# A helical minibinder against a YolD-like protein from Paenibacillus

The starting design is a helical minibinder of 94 residues that lays its second helix across the target, a YolD-like family protein from Paenibacillus. The structures and binding effects described here are all model predictions, and experiments might show something different.

Target sequence: MTADLNLKYYDLPNYDEFALQELGESLEAAASSKRPTTLMVFKIGEVTGVIEKMDATTRKIHLQTEEQGLFKIPFLEIWSVEDPAS

Starting binder: SDAIMDAMIAGGEKLNPGNKKEFMSGIINLAIFLAVRDYLEERLAIYKELAKSGDKEDKRMVKILEEKLRKSRAAIAEKERMLAEQLARMLAQQ

Here is the predicted structure of the unmutated complex.
Amino acid sequence: MTADLNLKYYDLPNYDEFALQELGESLEAAASSKRPTTLMVFKIGEVTGVIEKMDATTRKIHLQTEEQGLFKIPFLEIWSVEDPAS
Amino acid sequence: SDAIMDAMIAGGEKLNPGNKKEFMSGIINLAIFLAVRDYLEERLAIYKELAKSGDKEDKRMVKILEEKLRKSRAAIAEKERMLAEQLARMLAQQ
């Protein structure tokens, strides 16, 4: 049963208060830029697109990609945010 | 619960655009913390069920998650109070 226990759930890479604040600030900066942003997303890997919305009610961002359409990605599944210029 | 955040989002619709942007940044931060609380609640429920067998590691995990959840709830309550005060102040000034 242990293997089934973890299929739907994951350990947060970092959930301390400062790390969560940093995640929020990085997402807000990326969304404000209106430029393609690369995210490291749990189980998917790297995904690149423009953050069109950060939805507090559903706790997801809306990432519009050029080739794969719109992704609605839960905040906690976003493990890193990369500056698209880097 | 999410009812407090939802009420604040609705109240924030009355803010001018500059204040609304600033206020919604705090709401997004709160939503991230709420997502962590929900995750912790889900993990705790799972480990409480597993710990019924008496496994020492499962029982230890229950105690760890209970403490993390208590801290998460305290942080959420503080953020909710700060945002409600911010919203009331912004509305009174415009």

In the middle of that helix, the binder's Ile28, Ile32, Phe33 and Val36 cover a hydrophobic surface formed by the target's Leu12, Leu20, Met54, Phe75 and Leu76. The binder's Ala31 and Ala35 face the target's Ala56 and Leu76, respectively. At one edge, the binder's Asp2 and Asp38 pair with the target's Arg59, while further along, its Tyr39 and Arg43 reach the target's N-terminal loop.

Each step makes changes to the reference, the best design so far, which is initially the starting design.

## The rim and the middle of helix 2

Step 1 makes D2E/I46M, and the variant is predicted to bind more weakly. The binder's Glu2 keeps the salt bridge that Asp2 made with the target's Arg59, while Met46 gives up the light touch of Ile46 on the target's Leu5. Both new side chains are more flexible and may cost more to hold in place, but their effects cannot be separated.

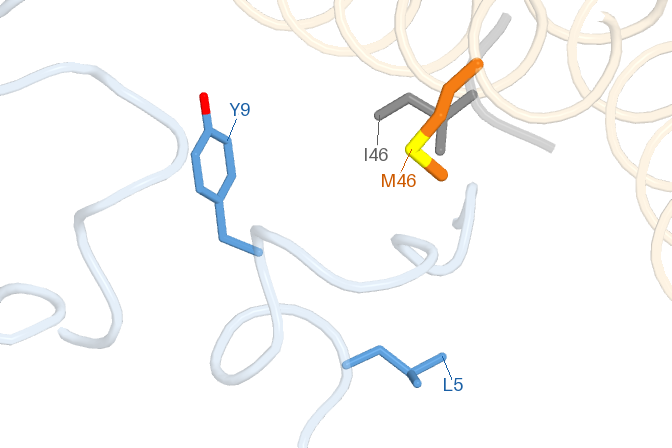
I46M beside the target's Leu5 and Tyr9, with the old side chain in gray, the new one in orange and target residues in blue. In every panel, a dashed line is a polar contact in that particular model; only those that persist from model to model count as bonds in the text.

With A35L/E42K, step 2 is predicted to bind far more weakly, and the binder has no reliable placement on the target. In the reference, the binder's Ala35 sits against the target's Leu76, whereas Glu42 has no lasting contact. Leucine may be too large for the alanine's space, although the charge reversal at 42 could also contribute.

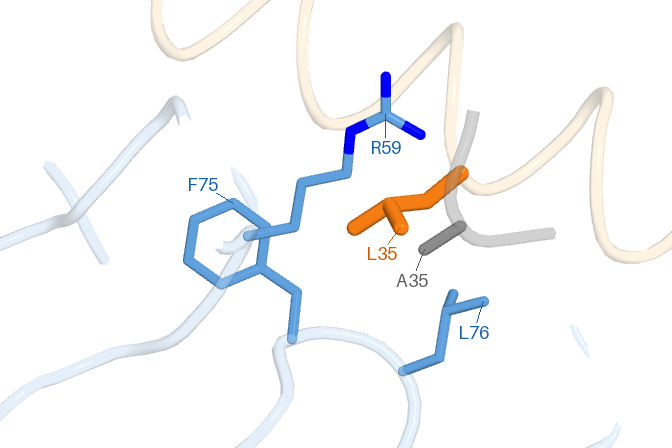
A35L with the target's Arg59, Phe75 and Leu76.

Step 3, I27S/A31L, is also predicted to bind much more weakly, again without a trustworthy bound structure. The binder's Ile27 only grazes the target's Ala56 in the reference, but Ala31 rests directly on it. Two facing alanines allow a close approach that leucine could obstruct. Serine at 27 may also destabilize the helix.

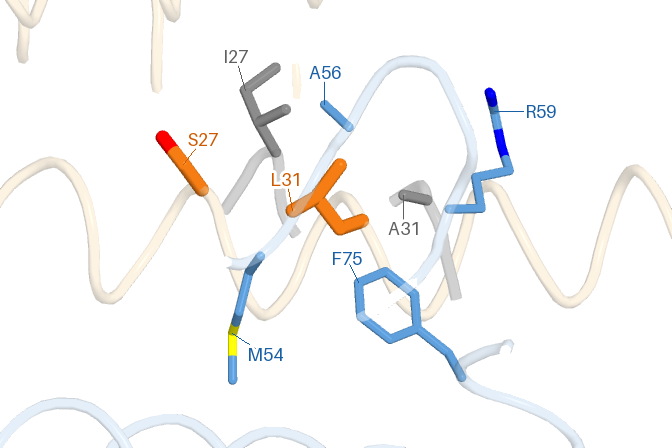
A31L and I27S with the target's Met54, Ala56, Arg59 and Phe75.

The I32R/A35L variant of step 4 is predicted to bind far more weakly, and its position is too uncertain to read contacts from. The binder's Ile32 normally lies on the target's Leu20 and Phe75, a nonpolar setting that would poorly compensate a buried charge. With leucine again at 35, though, the arginine's own cost is unknown.

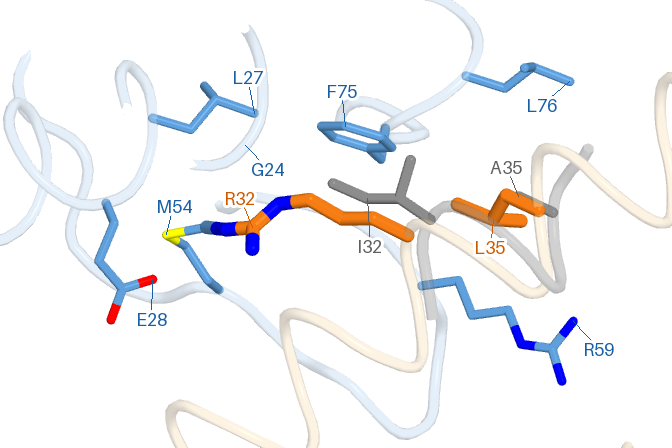
I32R and A35L among the target's Gly24, Leu27, Glu28, Met54, Arg59, Phe75 and Leu76.

Step 5 tries I32V/K68F, which is predicted to bind more weakly. The binder's Val32 still reaches the target's Leu20 and Phe75. On binder helix 3, Phe68 replaces a lysine that had no stable contact and meets the target's Pro13 and Tyr15, and Ser72 also settles against that tyrosine. However, the hydrogen bond from the binder's Ser25 to the target's Glu28 disappears. The added contacts may not make up for that loss and a smaller side chain in the core.

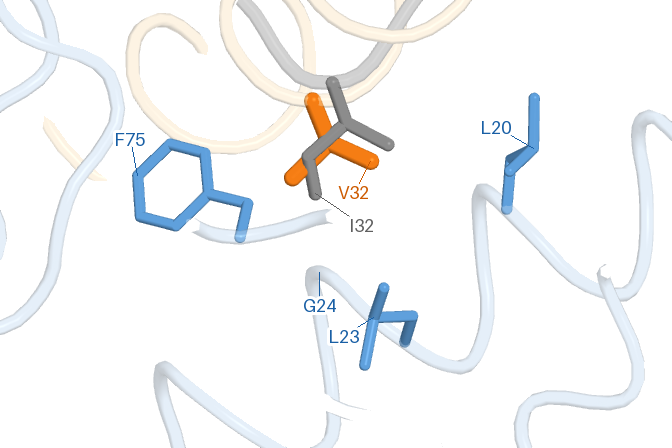
I32V with the target's Leu20, Leu23, Gly24 and Phe75.

## The N-terminal loop and the Leu76 patch

In step 6, Y39S/R43V is predicted to bind about as tightly as the reference. The binder's Tyr39 had lain against the target's Tyr10 and Leu12 and hydrogen-bonded to the Tyr10 backbone; serine instead bonds to the target's Tyr15. Valine at 43 only brushes the target's Lys8, giving up the arginine's hydrogen bond to Asn6 and salt bridge with Asp11. The binder's Leu34 also leaves the target's Arg59. So much rearrangement with so little effect suggests an accommodating loop.

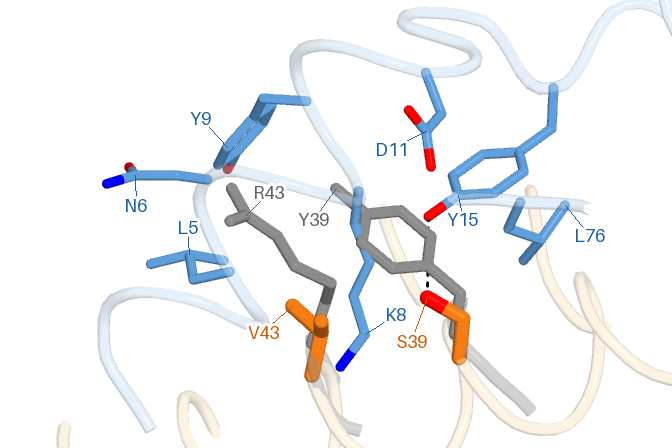
Y39S and R43V with the target's Leu5, Asn6, Lys8, Tyr9, Asp11, Tyr15 and Leu76.

Step 7 introduces A35V/L50I and is predicted to bind far more weakly. The binder's Val35 touches the target's Arg59 as well as Leu76, Ile50 loses the leucine's contact with the target's Leu5, and the whole binder shifts. Its Phe33 and Tyr39 gain the target's Gln21 and Leu76, respectively, but its Asp2 parts from Arg59, Ile32 from Leu20 and Val36 from Leu76. Plausibly, even valine at 35 levers the helix out of its seat.

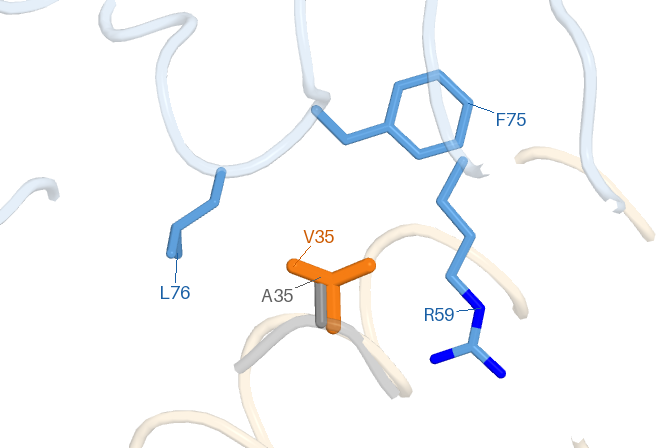
A35V with the target's Arg59, Phe75 and Leu76.

For I9P/A35K, in step 8, the binder is predicted to bind much more weakly and cannot be placed with confidence. Its Ile9, in helix 1, had only skimmed the target's Ala56 and Thr57, but proline is likely to disrupt that helix. Lysine at 35 would put a long, positive side chain against the target's Leu76 and near Arg59. Either could be enough.

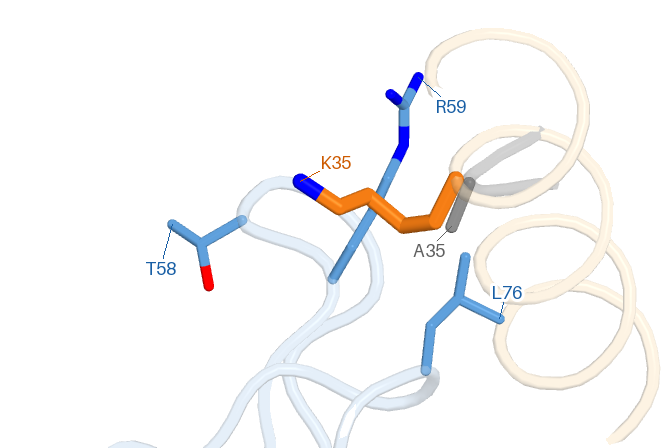
A35K, with the variant laid onto the earlier design's pose, near the target's Thr58, Arg59 and Leu76.

Step 9 makes L34N/Y39N, and this design is predicted to bind more tightly, so it becomes the reference. The binder's Asn34 has only slight contact with the target's Arg59, where leucine had leaned on it. Asn39 trades the tyrosine's contacts with the target's Tyr10 and Leu12 for packing and a hydrogen bond with Tyr15. The binder's Leu40 and Arg43 also engage Tyr15, and its Tyr47 meets the target's Lys8. The gain could come from this regrouping, from a polar residue suiting the edge beside Arg59, or from both.

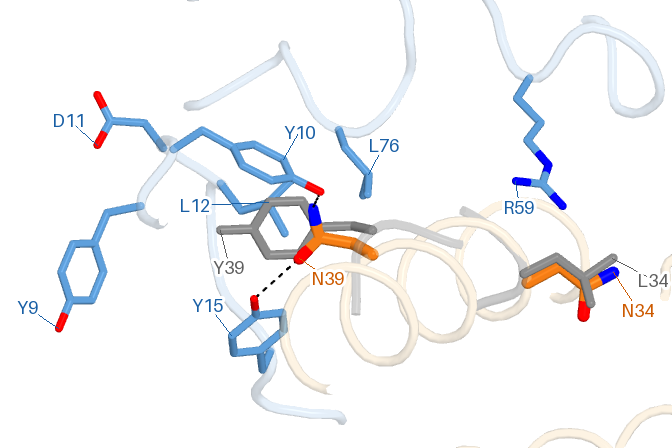
Y39N and L34N with the target's Tyr9, Tyr10, Asp11, Leu12, Tyr15, Arg59 and Leu76.

## Along the target helix and its neighboring surfaces

Next, step 10 tries I28R/N39D and is predicted to bind more weakly. The binder's Arg28 forms a salt bridge with the target's Glu28 and keeps Met54, but loses the isoleucine's contacts with Ala56 and Phe75. Asp39 still bonds to the target's Tyr15 and now lies against Leu76. The binder's Arg43 gains a bond to the target's Tyr9 backbone, but its Ile32 leaves the target's Leu20, and its Tyr47 and Asp58 leave Lys8. The new polar contacts probably do not repay the lost hydrophobic cover.

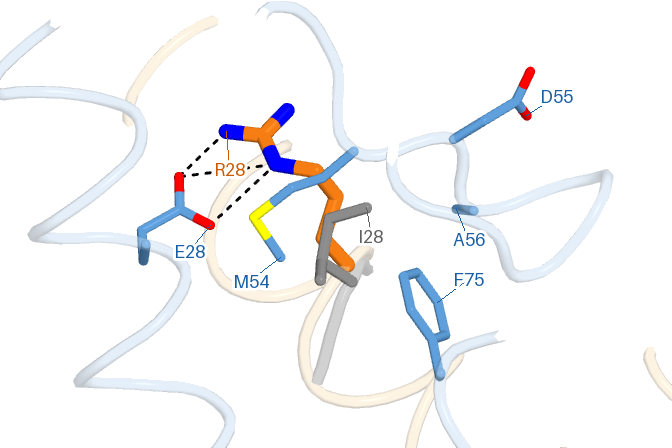
I28R with the target's Glu28, Met54, Asp55, Ala56 and Phe75.

The N29L/N39Y design of step 11 is predicted to bind more tightly and takes over as the reference. The binder's Asn29 had been only loosely touching the target's Leu20 and Gln21; leucine, which also favors a helix, rests properly on Gln21. The restored Tyr39 lies on the target's Tyr9 and Leu12 and bonds again to the Tyr10 backbone. Meanwhile the binder's Leu40 and Arg43 release the target's Tyr15, and its Ile32 comes off Leu20. Since position 39 has changed in both directions within a favorable pair, it seems able to work in either arrangement.

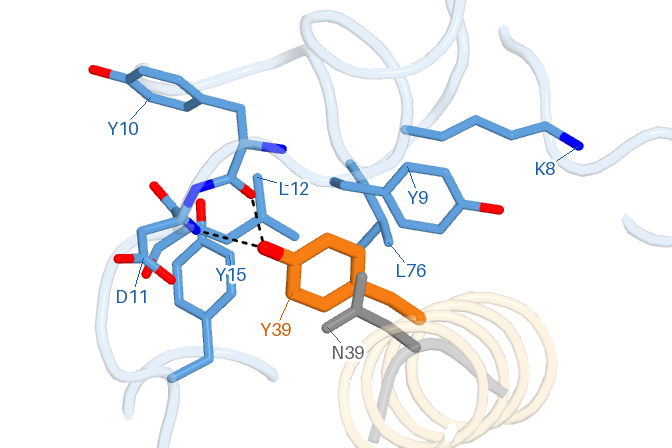
N39Y with the target's Lys8, Tyr9, Tyr10, Asp11, Leu12, Tyr15 and Leu76.

Step 12, N34I/V36Y, leaves predicted binding essentially unchanged, and the reference stays. The binder's Tyr36 meets the same target residues as valine, Tyr15, Leu20 and Leu76, and Ile34 is as marginal to Arg59 as asparagine was. The binder's Ile32 regains the target's Leu20, while its Ala35 loses a contact it had acquired with Arg59. There appears to be room for a ring at 36.

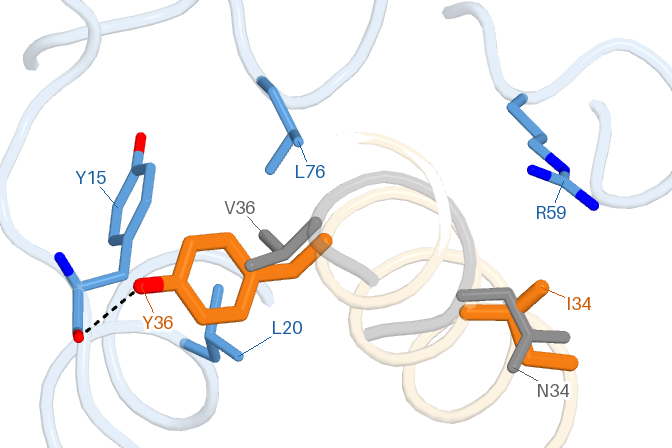
V36Y and N34I with the target's Tyr15, Leu20, Arg59 and Leu76.

With I27V/L29F, step 13 is predicted to bind far more weakly. The binder's Val27 grazes the target's Ala56 just as isoleucine did, and Phe29 spreads from the target's Gln21 onto Gly24 and Glu25. Elsewhere, the binder's Met5 loses the target's Ala56 and its Tyr39 loses Tyr9. The ring may crowd the target helix, but the contacts do not readily explain so large a drop.

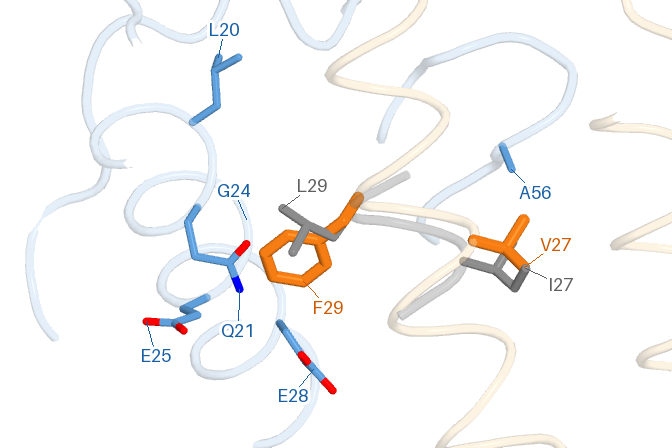
L29F and I27V with the target's Leu20, Gln21, Gly24, Glu25, Glu28 and Ala56.

In step 14, M5I/K79R is predicted to bind with much the same strength, and is not kept. The binder's Ile5 takes the methionine's place on the target's Ala56. On helix 3, Arg79 turns the lysine's slight contacts into a salt bridge with the target's Glu17 and a hydrogen bond to Gln21. Such interactions may yield little where they compete with water.

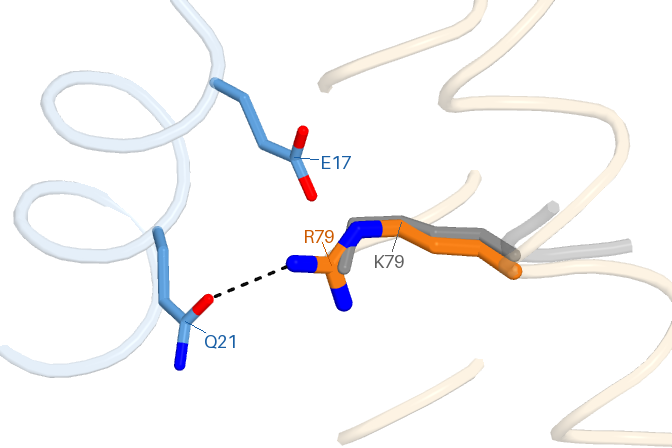
K79R with the target's Glu17 and Gln21.

## The surface from Tyr15 to Arg59

Step 15 pairs S25T/A35L and is predicted to bind far more weakly, with no dependable bound arrangement. In the reference, the binder's Ser25 hydrogen-bonds to the target's Glu28, and Ala35 fits against the target's Arg59 and Leu76. Threonine retains a hydroxyl, so suspicion falls on the leucine. A35L is never tested alone, but gives the same outcome with every partner so far.

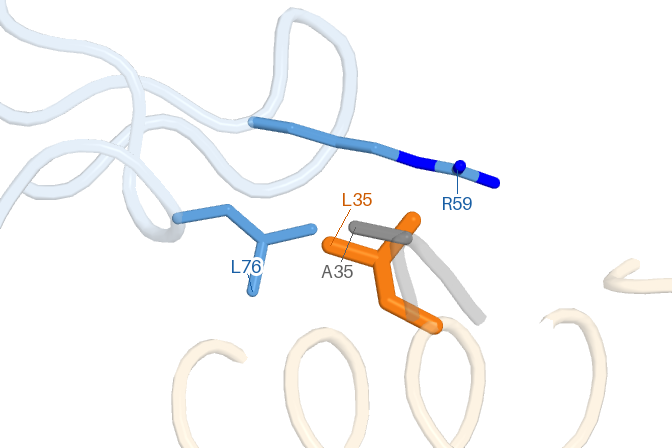
A35L with the target's Arg59 and Leu76.

The V36W/E42D variant of step 16 is predicted to bind more tightly and becomes the new reference. The binder's Trp36 keeps the valine's contacts with the target's Tyr15, Leu20 and Leu76 and extends to Leu12. The binder's Ile32 returns to the target's Leu20. Asp42 loses the glutamate's faint contact with the target's Tyr9, and the binder's Tyr39 leaves that residue too. The indole probably fills this hydrophobic space more completely, reaching a leucine that tyrosine did not, though a contribution from Asp42 cannot be excluded.

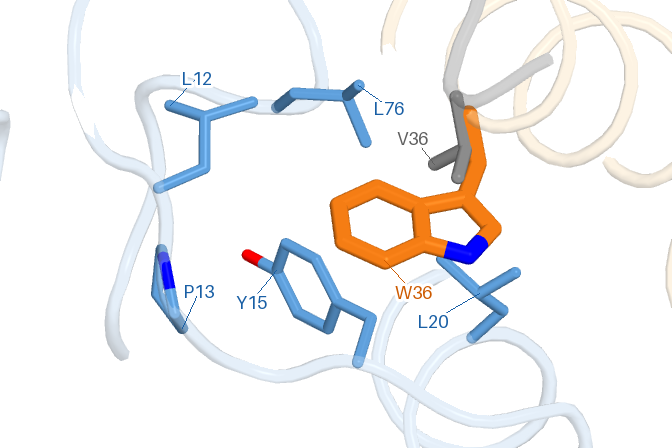
V36W with the target's Leu12, Pro13, Tyr15, Leu20 and Leu76.

Step 17 makes F33M/D38Y, which is predicted to bind more weakly. The binder's Met33 hardly reaches the target's Glu17 and Leu20, which phenylalanine had covered, and Tyr38 lies against the target's Arg59 without the aspartate's salt bridge. The binder's Lys79 also loses a hydrogen bond it had formed with the target's Gln21. The binder's Arg37 is no longer close to the like-charged Arg59, but any relief seems too small to offset these losses.

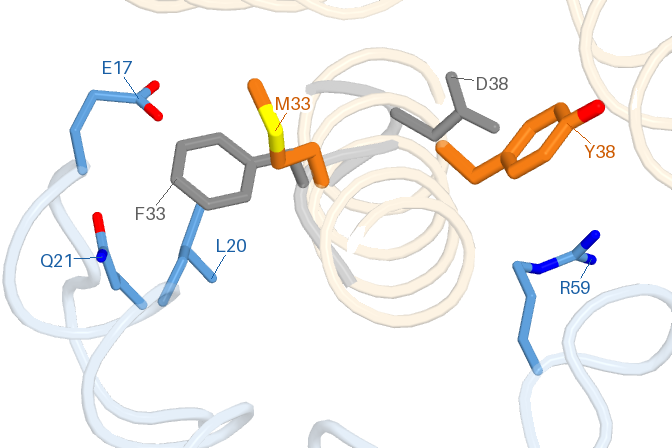
F33M and D38Y with the target's Glu17, Leu20, Gln21 and Arg59.

F33Y/D38E, in step 18, is likewise predicted to bind more weakly. The binder's Tyr33 keeps the ring's contacts with the target's Glu17 and Leu20 and adds a hydrogen bond to the Glu17 backbone, while Glu38 preserves the salt bridge with the target's Arg59. The contacts offer no clear explanation; desolvating the hydroxyl or ordering a longer acid may carry a cost.

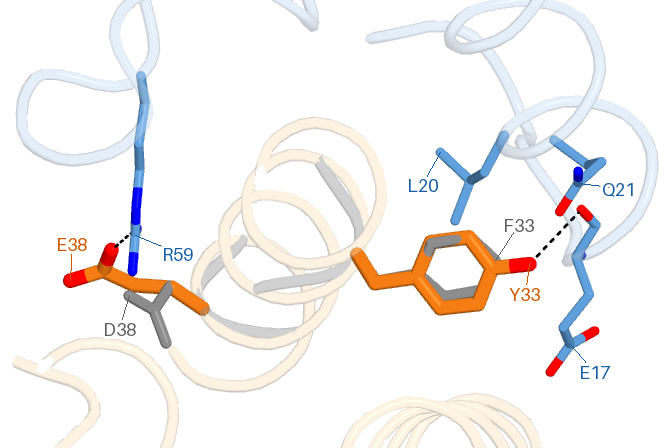
F33Y and D38E with the target's Glu17, Leu20, Gln21 and Arg59.

## The whole interface

The best design is that of step 16. It carries N29L/L34N/V36W/E42D relative to the start, with position 39 back at tyrosine. It is predicted to bind far more tightly than the starting design, and its interface is modelled with confidence.

Final binder: SDAIMDAMIAGGEKLNPGNKKEFMSGIILLAIFNAWRDYLEDRLAIYKELAKSGDKEDKRMVKILEEKLRKSRAAIAEKERMLAEQLARMLAQQ

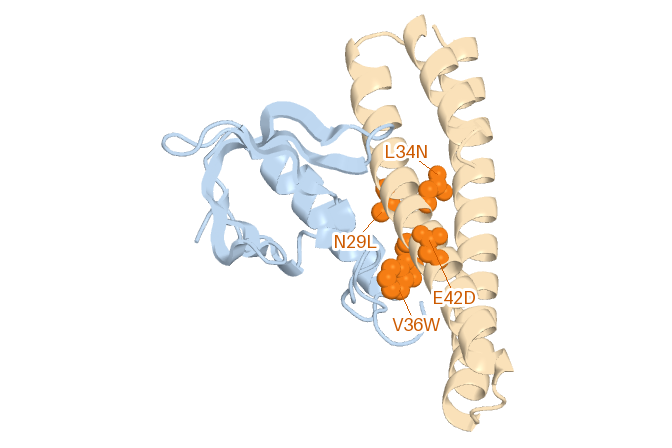
The final complex, with the target in pale blue, the binder in pale orange and the side chains that differ from the start as orange spheres.

Because the changes came in pairs, the preferences at single positions are inferences. The predictions favor a binder helix whose side chains match the space available. Binder positions 28 and 32 suit isoleucine, together covering the target's Leu20, Met54, Ala56 and Phe75. Position 33 suits phenylalanine over the target's Glu17 and Leu20, and position 36 suits tryptophan among its Leu12, Tyr15, Leu20 and Leu76. Alanine is favored at binder position 35 and, on thinner evidence, at 31, where the helix comes close to the target.

Around this core, the favored binder has leucine at 29 against the target's Gln21, serine at 25 bonding to its Glu28, aspartates at 2 and 38 for its Arg59, and asparagine at 34. Binder positions 39 and 43, facing the N-terminal loop, appear more tolerant.

Above all, the predictions argue against anything larger than alanine at binder position 35. They also disfavor bulk at 31, phenylalanine at 29, and giving up hydrophobic packing at 28 or 32 for a charged side chain.